# Designing a minibinder for a DUF7684 domain-containing protein

The binder covers a mixed surface of helices, strand and loops on its target, a DUF7684 domain-containing protein from Aurantiacibacter aquimixticola. This surface offers a strand edge for backbone pairing, aromatic side chains for packing, and a patch of acidic residues.

Target sequence: MSRRYLHLPPDSRPPDFDSVPRRIVVIADCEVHREWMSHIATWLVDAGALYVITWGIACEDWHDAVDWALLKIFDYGPIPDEKHIMTTWHSNEPVEEAFWFAGHSAFHPTEELVETLILDVSPANREAAIMESYSKAQVCDE

Starting binder, 75 residues: RRRAKMSFLFRIDDPDEVEEIAEEFLNMSTPREWRERLPRVELDDEVRFEVVDARLMEFDGMPFLKITLVEIEDD

This is the structural model for those sequences.
């Protein structure tokens, strides 16, 4: 399983990603504009997100934004099983619990997820700290 | 309290049926019942959820029923 970190400052333009089956962990550490949140959610769907775990500020709104984006992309019609996005939000718990859930419970029913993307929505890059915390939360068997 | 939450959105064709449909989901107690009513989404066997809310939402001028599930903690 590939692990990847992306720092996404509020109001920034997301990079172009190939569409591959992804697990996304959204870490929301700041308030963001609702229209931008919707744009990022659409980008996640286009990038192949099939399981989205959200934690932090307005994490339910991030969760809902992905669900709305998927519905919009399919014009509110039927969604094939392999295109359904599993989404969860994690409130009132430390981020390490969301990281553990992402590594141990976040399975898609029909698709093998080939990459886990940690999407850090924050003003500053925190790659070293976040990726260390993610690894520690997996209760490494090594 | 560590409680993962999940929601599903259902397009409502007949607004007069909203309360009946919402009550049906709130009375579900097993993953089998959920799978018969939810869009084809399978929950991980190691993660268990219960339905805790069902409410009408509007998006793009269309009514949706939002069903909310919360992770059941094992004792």
């Amino acid at each position: 399983m590939s692990r990847r970190y992306l720092h996404l400052p509020p109001d920034s333009r997301p990079p172009d990603f190939d569409s591959v089956p992804r697990r996304i962990v959204v870490i929301a550490d700041c308030e963001v504009h609702r229209e931008w949140m919707s744009h990022i959610a659409t980008w996640l769907v286009d990038a192949g997100a099939l399981y989205v775990i959200t934690w932090g500020i307005a994490c339910e709104d991030w969760h809902d934004a992905v669900d709305w984006a998927l519905l919009k992309i399919f014009d509110y019609g039927p969604i094939p099983d392999e295109k359904h996005i599993m989404t969860t939000w994690h409130s009132n718990e430390p981020v390490e619990e969301a990281f553990w859930f992402a590594g141990h419970s976040a399975f898609h029913p029909t698709e093998e997820l080939v990459e886990t993307l940690i999407l850090d929505v924050s003003p500053a890059n925190r790659e070293a700290a976040i990726m260390e915390s993610y690894s520690k939360a997996q209760v490494c068997d090594e | 309290r560590r409680r993962a939450k999940m929601s599903f959105l259902f397009r409502i064709d007949d607004p007069d049926e909203v309360e009946e449909i919402a009550e049906e989901f709130l009375n579900m107690s097993t993953p089998r019942e959920w799978r018969e009513r939810l869009p084809r989404v399978e929950l991980d066997d190691e993660v268990r959820f219960e339905v805790v809310d069902a409410r009408l939402m509007e998006f793009d001028g269309m009514p949706f029923l939002k069903i909310t599930l919360v992770e059941i903690e094992d004792d």

All structures and binding effects here come from computational prediction, so they are plausible estimates rather than measurements.

At the start, the binder's first strand pairs with the backbone of target W89 through K5. Binder L9, F59 and F64 gather around target W68, while binder K66 forms salt bridges with target E60 and D64. Each variant is built on the best design so far, called the incumbent, and compared with it.

## 1. S7A + D44R

Once S7A + D44R is introduced, the design is predicted to bind more tightly, and it becomes the incumbent. In the first strand, A7 rests against target W89 as serine does, but lacks the backbone hydrogen bond to target H63. Loop residue D44 grazes target S105 and F107, whereas arginine grazes only F107. These contacts do not explain the gain, and neither mutation can be credited alone.

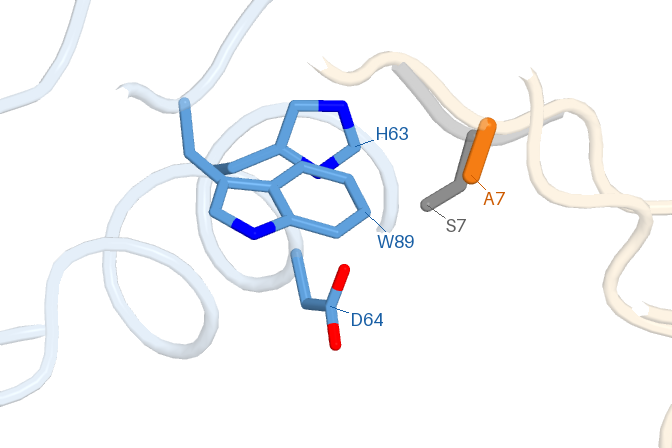
S7A is shown with the old side chain in gray, the new one in orange, and target H63, D64 and W89 in blue. Throughout, dashed lines are the polar contacts of just the one model drawn; only those that persist from model to model count as bonds in the text.

## 2. A4V

Against the incumbent, A4V is predicted to leave binding essentially unchanged. This first-strand alanine sits against target T88 and F101, and valine also reaches target H90. The larger side chain appears to fit without adding much, so alanine stays.

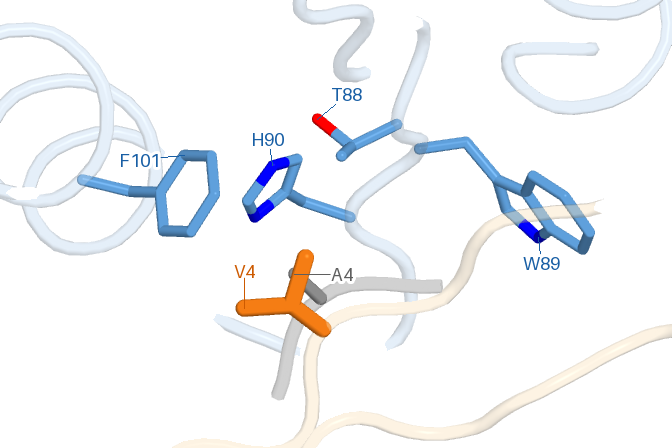
A4V is shown with target T88, W89, H90 and F101.

## 3. R3E

Following R3E, computed affinity holds at about the incumbent's level. First-strand R3 only brushes target W89 and E93, while E3 makes a backbone hydrogen bond to E93. Tolerance of a charge reversal suggests that this side chain matters little, and R3 is kept.

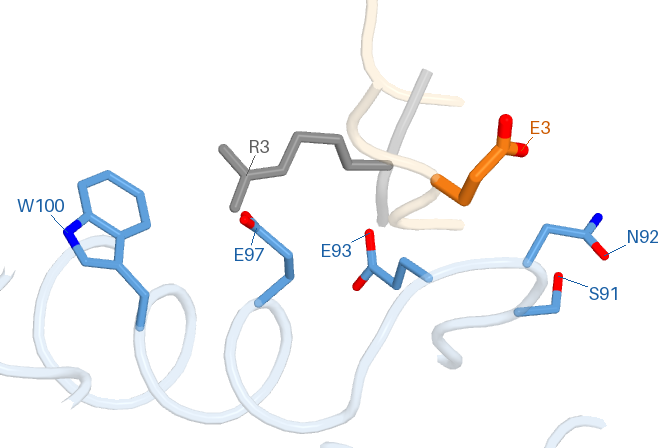
R3E is shown with target S91, N92, E93, E97 and W100.

## 4. D60E

With D60E in place, modelled binding is about the same as the incumbent's. Loop residue D60 lies against target Y76 and hydrogen-bonds to it. The longer glutamate keeps that bond but shifts its packing to target K72, forming a salt bridge. Binder R2 also pairs with target E97, yet the added charge pairs bring no clear benefit, and D60 remains.

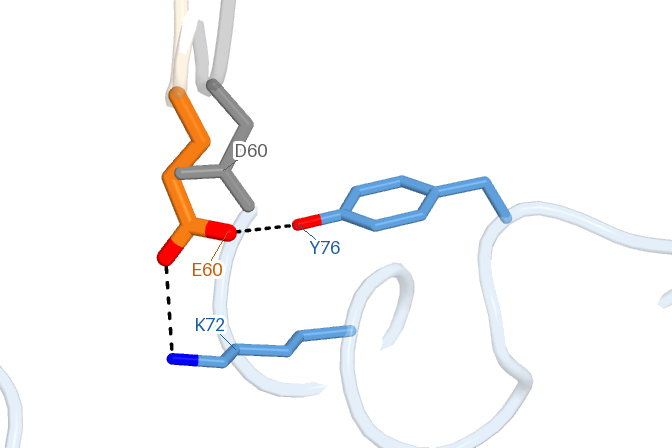
D60E is shown with target K72 and Y76.

## 5. R44I

R44I is expected to render the binder about as potent as the incumbent. A glancing contact with target F107 gives way to equally faint ones with target M86 and S105. This loop position seems peripheral, and the mutation is not adopted.

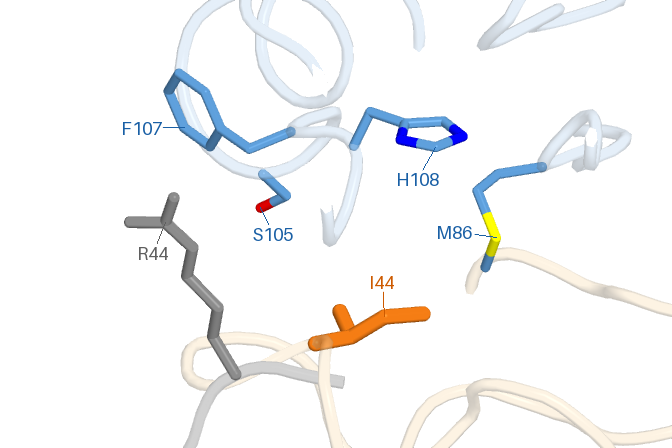
R44I is shown with target M86, S105, F107 and H108.

## 6. F59R

Once F59R is introduced, predicted binding becomes tighter, and the mutation is carried forward. From the second strand, arginine lies against target W68 and Y76, as phenylalanine does. Its flat, positively charged end may suit those aromatic rings and the generally acidic site. Binder R11 also gains a hydrogen bond to the backbone of target Y76, so part of the benefit may be indirect.

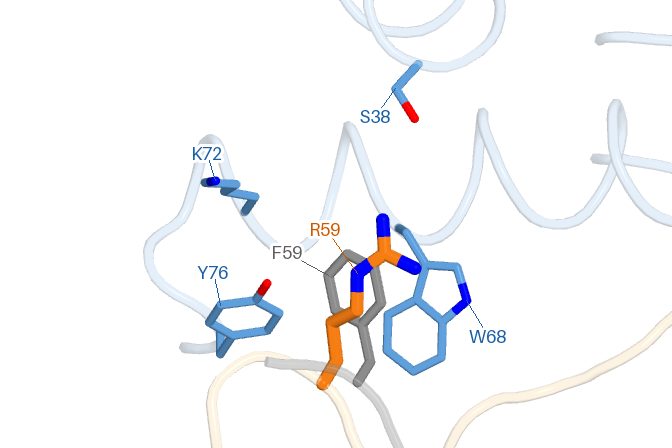
F59R is shown with target W68, K72 and Y76.

## 7. R3E

Against an incumbent that now carries R59, R3E is predicted to leave binding much as it is. Both side chains merely skim target W89 and E93, and binder K5 loses a hydrogen bond to target S91 at no evident cost. R3 again stays.

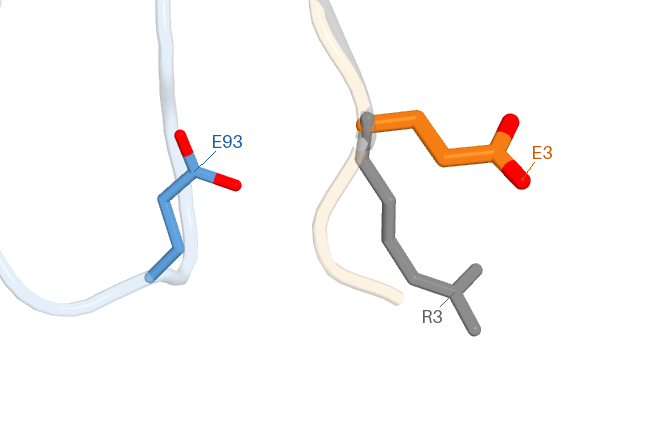
R3E is shown with target E93.

## 8. R40Y

Predicted affinity following R40Y is maintained relative to the incumbent. This loop residue trades a salt bridge with target D81 for packing against target H84. One interaction may compensate for the other, and the incumbent stands.

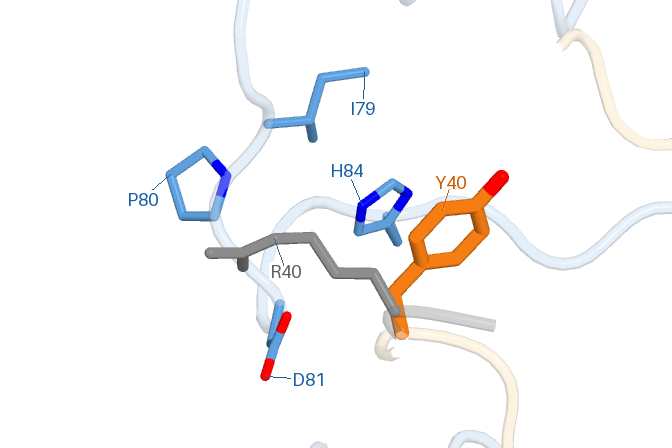
R40Y is shown with target I79, P80, D81 and H84.

## 9. K66R + E73I

With K66R + E73I in place, computed binding roughly matches the incumbent's. Both positions lie in the third strand. Arginine preserves lysine's positive charge and its salt bridges with target E60 and D64, while neither glutamate nor isoleucine at position 73 touches the target consistently. The pair is set aside.

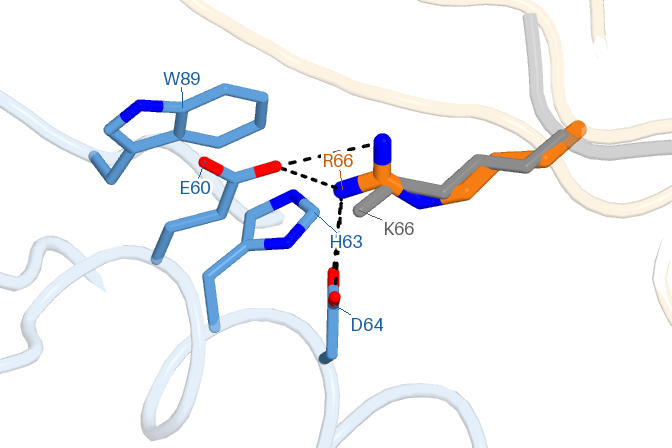
K66R is shown with target E60, H63, D64 and W89.

## 10. M6Q + L9F + K66R

M6Q + L9F + K66R is expected to make the binder more potent than the incumbent, and all three mutations are kept. In the first strand, Q6 retains methionine's contact with target T88 and adds a hydrogen bond to the backbone of target T87. L9 touches target W68 and L71, and the broader ring of F9 extends that contact to target D64 and D67. R66 maintains the salt bridges with target E60 and D64.

Elsewhere, the backbone of binder A7 gains a hydrogen bond to target H63, and binder D60 gains a salt bridge with target K72. Since K66R brings no gain as part of variant 9, the first-strand mutations are the likelier contributors, though neither is tested alone.

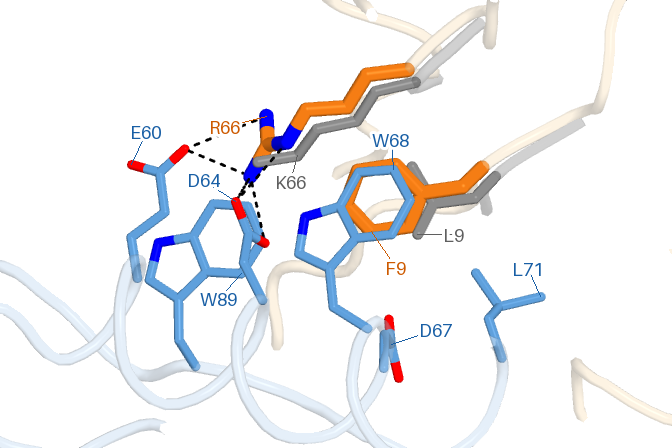
L9F and K66R are shown with target E60, D64, D67, W68, L71 and W89.

## 11. R59Y + D60Y

Once R59Y + D60Y is introduced, the design is predicted to bind far more weakly, and it is discarded. Y59 still lies against target W68 and Y76, but without arginine's charge. Y60 gives up aspartate's salt bridge with target K72 and its hydrogen bond to target Y76, which it now scarcely reaches. Losing these polar links is a plausible cause, although the change at position 59 may also contribute.

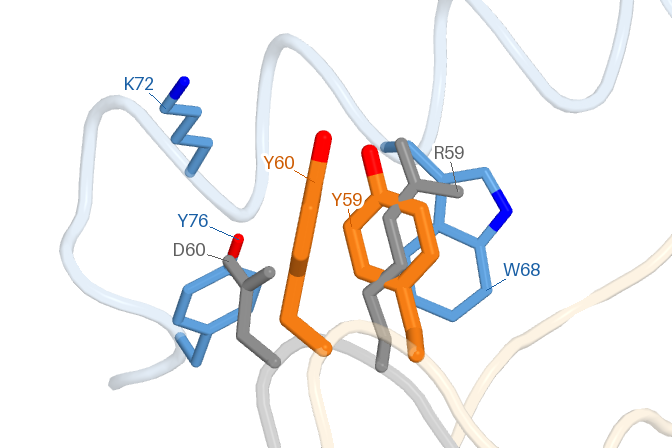
R59Y + D60Y is shown with target W68, K72 and Y76.

## 12. F9Y + P39N

Against the incumbent, F9Y + P39N is predicted to give a poorer binder, so neither mutation is kept. Y9 preserves the packing against target D67, W68 and L71 and forms hydrogen bonds to target D64 and W68. Loop position 39 has no lasting target contact in either form. Binder R44 settles against target F107, but binder K5 loses its hydrogen bond to target S91, and binder D60 its salt bridge with target K72.

The new hydrogen bonds may not repay the cost of taking a hydroxyl out of water, or removing proline may loosen the loop.

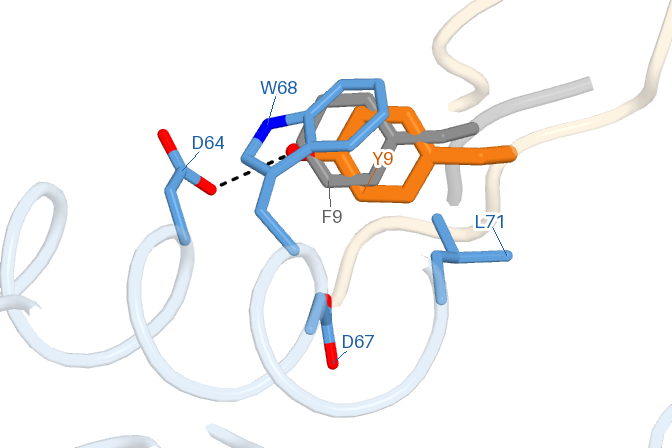
F9Y is shown with target D64, D67, W68 and L71.

## 13. M62L + E73I

Following M62L + E73I, computed affinity increases, and this variant replaces the incumbent. In the third strand, L62 keeps methionine's contact with target Y76. Where E73 has no stable partner, I73 nestles against target W100 and F101, an aromatic patch suited to a nonpolar side chain. Binder V41 also comes to rest on target D81 and H84. E73I makes no such contact in variant 9, so its role seems to depend on context, and the credit belongs to the pair.

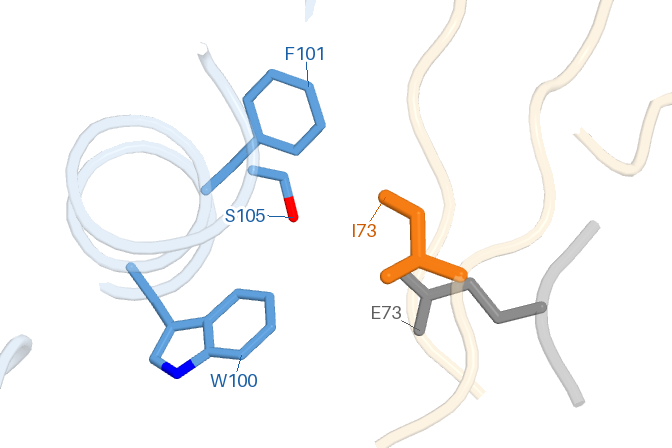
E73I is shown with target W100, F101 and S105.

## 14. D75Q

With D75Q in place, predicted binding stays close to the incumbent's. The binder's C-terminal residue has no persistent target contact as either aspartate or glutamine. Binder V41 slips off target H84 without an apparent penalty, and the mutation is not retained.

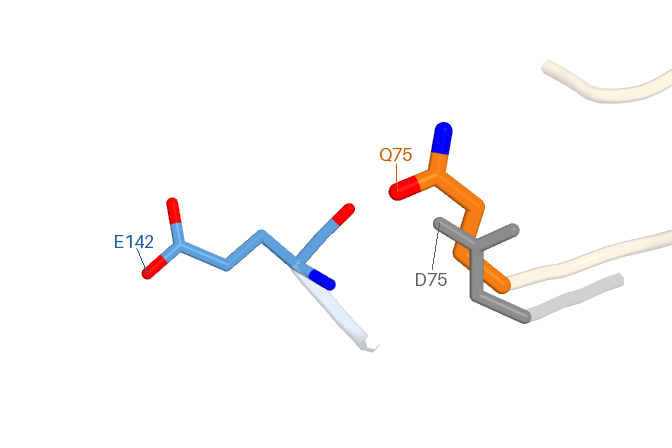
D75Q is shown with target E142.

## 15. V41E + E42Q + R66Q

V41E + E42Q + R66Q is expected to render the binder far less potent than the incumbent, and it is dropped. Loop residue V41 fits against target D81, H84 and P109. Glutamate there touches and hydrogen-bonds to H84, but puts a negative charge beside D81. Q42 exchanges glutamate's packing on target H84 for a hydrogen bond to it and contact with target M86.

Neutral Q66 forfeits the salt bridges with target E60 and D64, leaving only a faint contact with D64. Binder F9 also loses target L71, and binder D60 its salt bridge with target K72. Charge repulsion and lost salt bridges are both likely causes, but their shares cannot be separated.

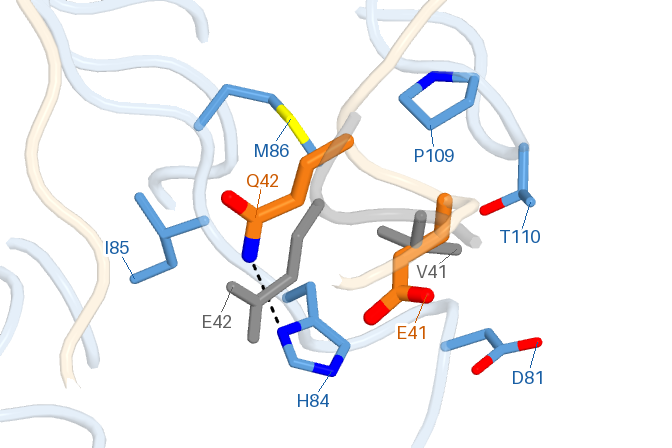
V41E and E42Q are shown with target D81, H84, M86 and P109.

## 16. V41I

Once V41I is introduced, modelled binding is neither clearly tighter nor clearly weaker than the incumbent's. Isoleucine keeps valine's contacts with target D81, H84 and P109 and adds target H108. The site seems to accept a slightly larger nonpolar group without rewarding it, so valine stays.

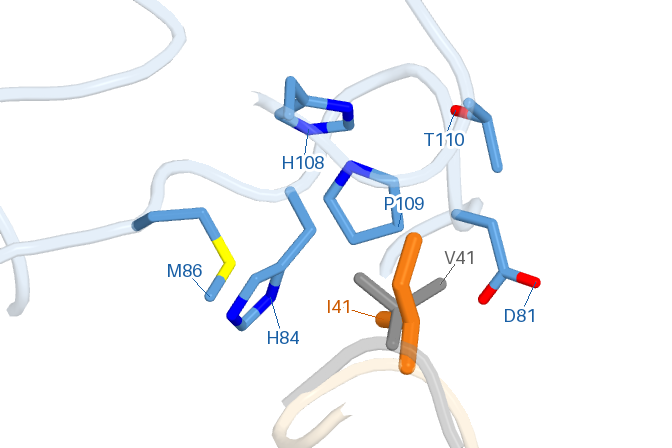
V41I is shown with target D81, H84, H108 and P109.

## 17. V41I + M57V

Against the incumbent, V41I + M57V is predicted to leave binding about level. I41 again adds target H108, and second-strand V57 sits against target W68, which methionine only grazes. The extra packing yields no clear advantage, and neither mutation is carried forward.

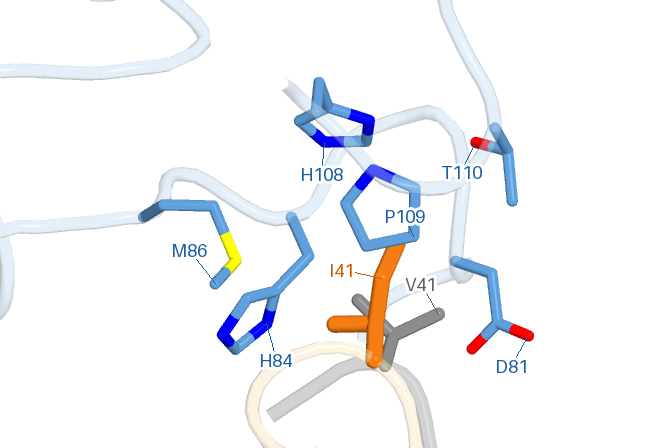
V41I is shown with target D81, H84, M86, H108, P109 and T110.

## 18. K5Y + A7L + E42Q

Following K5Y + A7L + E42Q, predicted affinity falls far below that of the incumbent, which is retained. Y5 keeps lysine's backbone pairing and packing with target W89 but loses the hydrogen bond to target S91. L7 presses against target H63, giving up alanine's backbone hydrogen bond to it and its contact with W89. At position 42, packing moves from target H84 to P109, while binder V41 loses target D81, H84 and P109.

Leucine may be too bulky for a position that accommodates serine and alanine, though no mutation is isolated here.

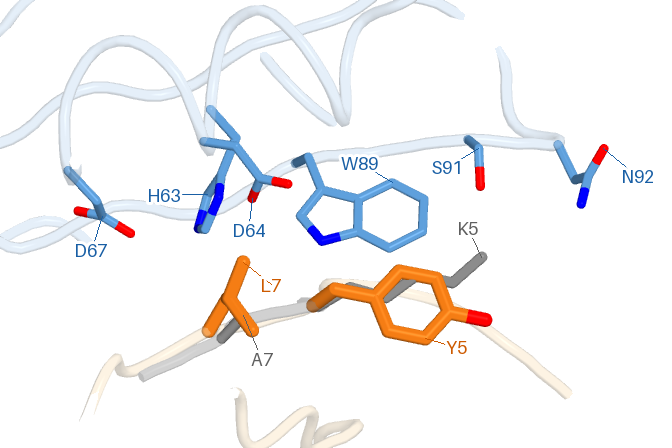
K5Y and A7L are shown with target H63, D64, D67, W89, S91 and N92.

## What the predictions favor

The best design is variant 13, which is predicted to bind far better than the start, with a confidently modelled interface. It carries M6Q + S7A + L9F + D44R + F59R + M62L + K66R + E73I.

Final sequence: RRRAKQAFFFRIDDPDEVEEIAEEFLNMSTPREWRERLPRVELRDEVRFEVVDARLMERDGLPFLRITLVEIIDD

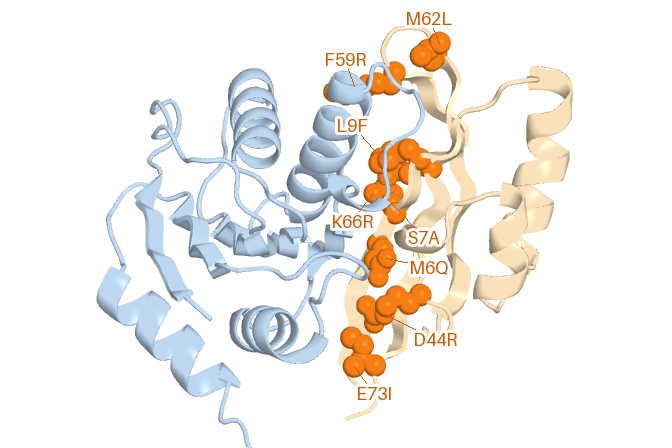
The whole final complex is shown with the target in pale blue, the binder in pale orange, and side chains that differ from the start as orange spheres.

The predictions favor a first strand that lies close along the target's strand edge. Binder K5 pairs with target W89, polar Q6 sits by target T88, and a small side chain at position 7 fits beside target H63 and W89. Around target W68 and Y76, they favor nonpolar packing from binder F9, L62 and F64, together with arginine at 59, the only mutation to improve predicted binding on its own.

Charge is best matched locally, with an acidic residue at binder position 60 near target K72 and a basic one at 66 facing target E60 and D64. Branched nonpolar residues appear to suit binder position 41, by target H84 and P109, and position 73, by target W100 and F101. The single mutations tried at binder positions 3, 4, 40, 44 and 75 make little difference.

The cautions are inferred from combined mutations. The predictions disfavor variants with bulky replacements at binder positions 5 and 7, tyrosines at 59 and 60, F9Y together with P39N, or an acid at 41 alongside a neutral residue at 66. E42Q accompanies two of the large losses and is also suspect. Overall, they favor preserving the close strand fit and complementary charges over simply adding contacts.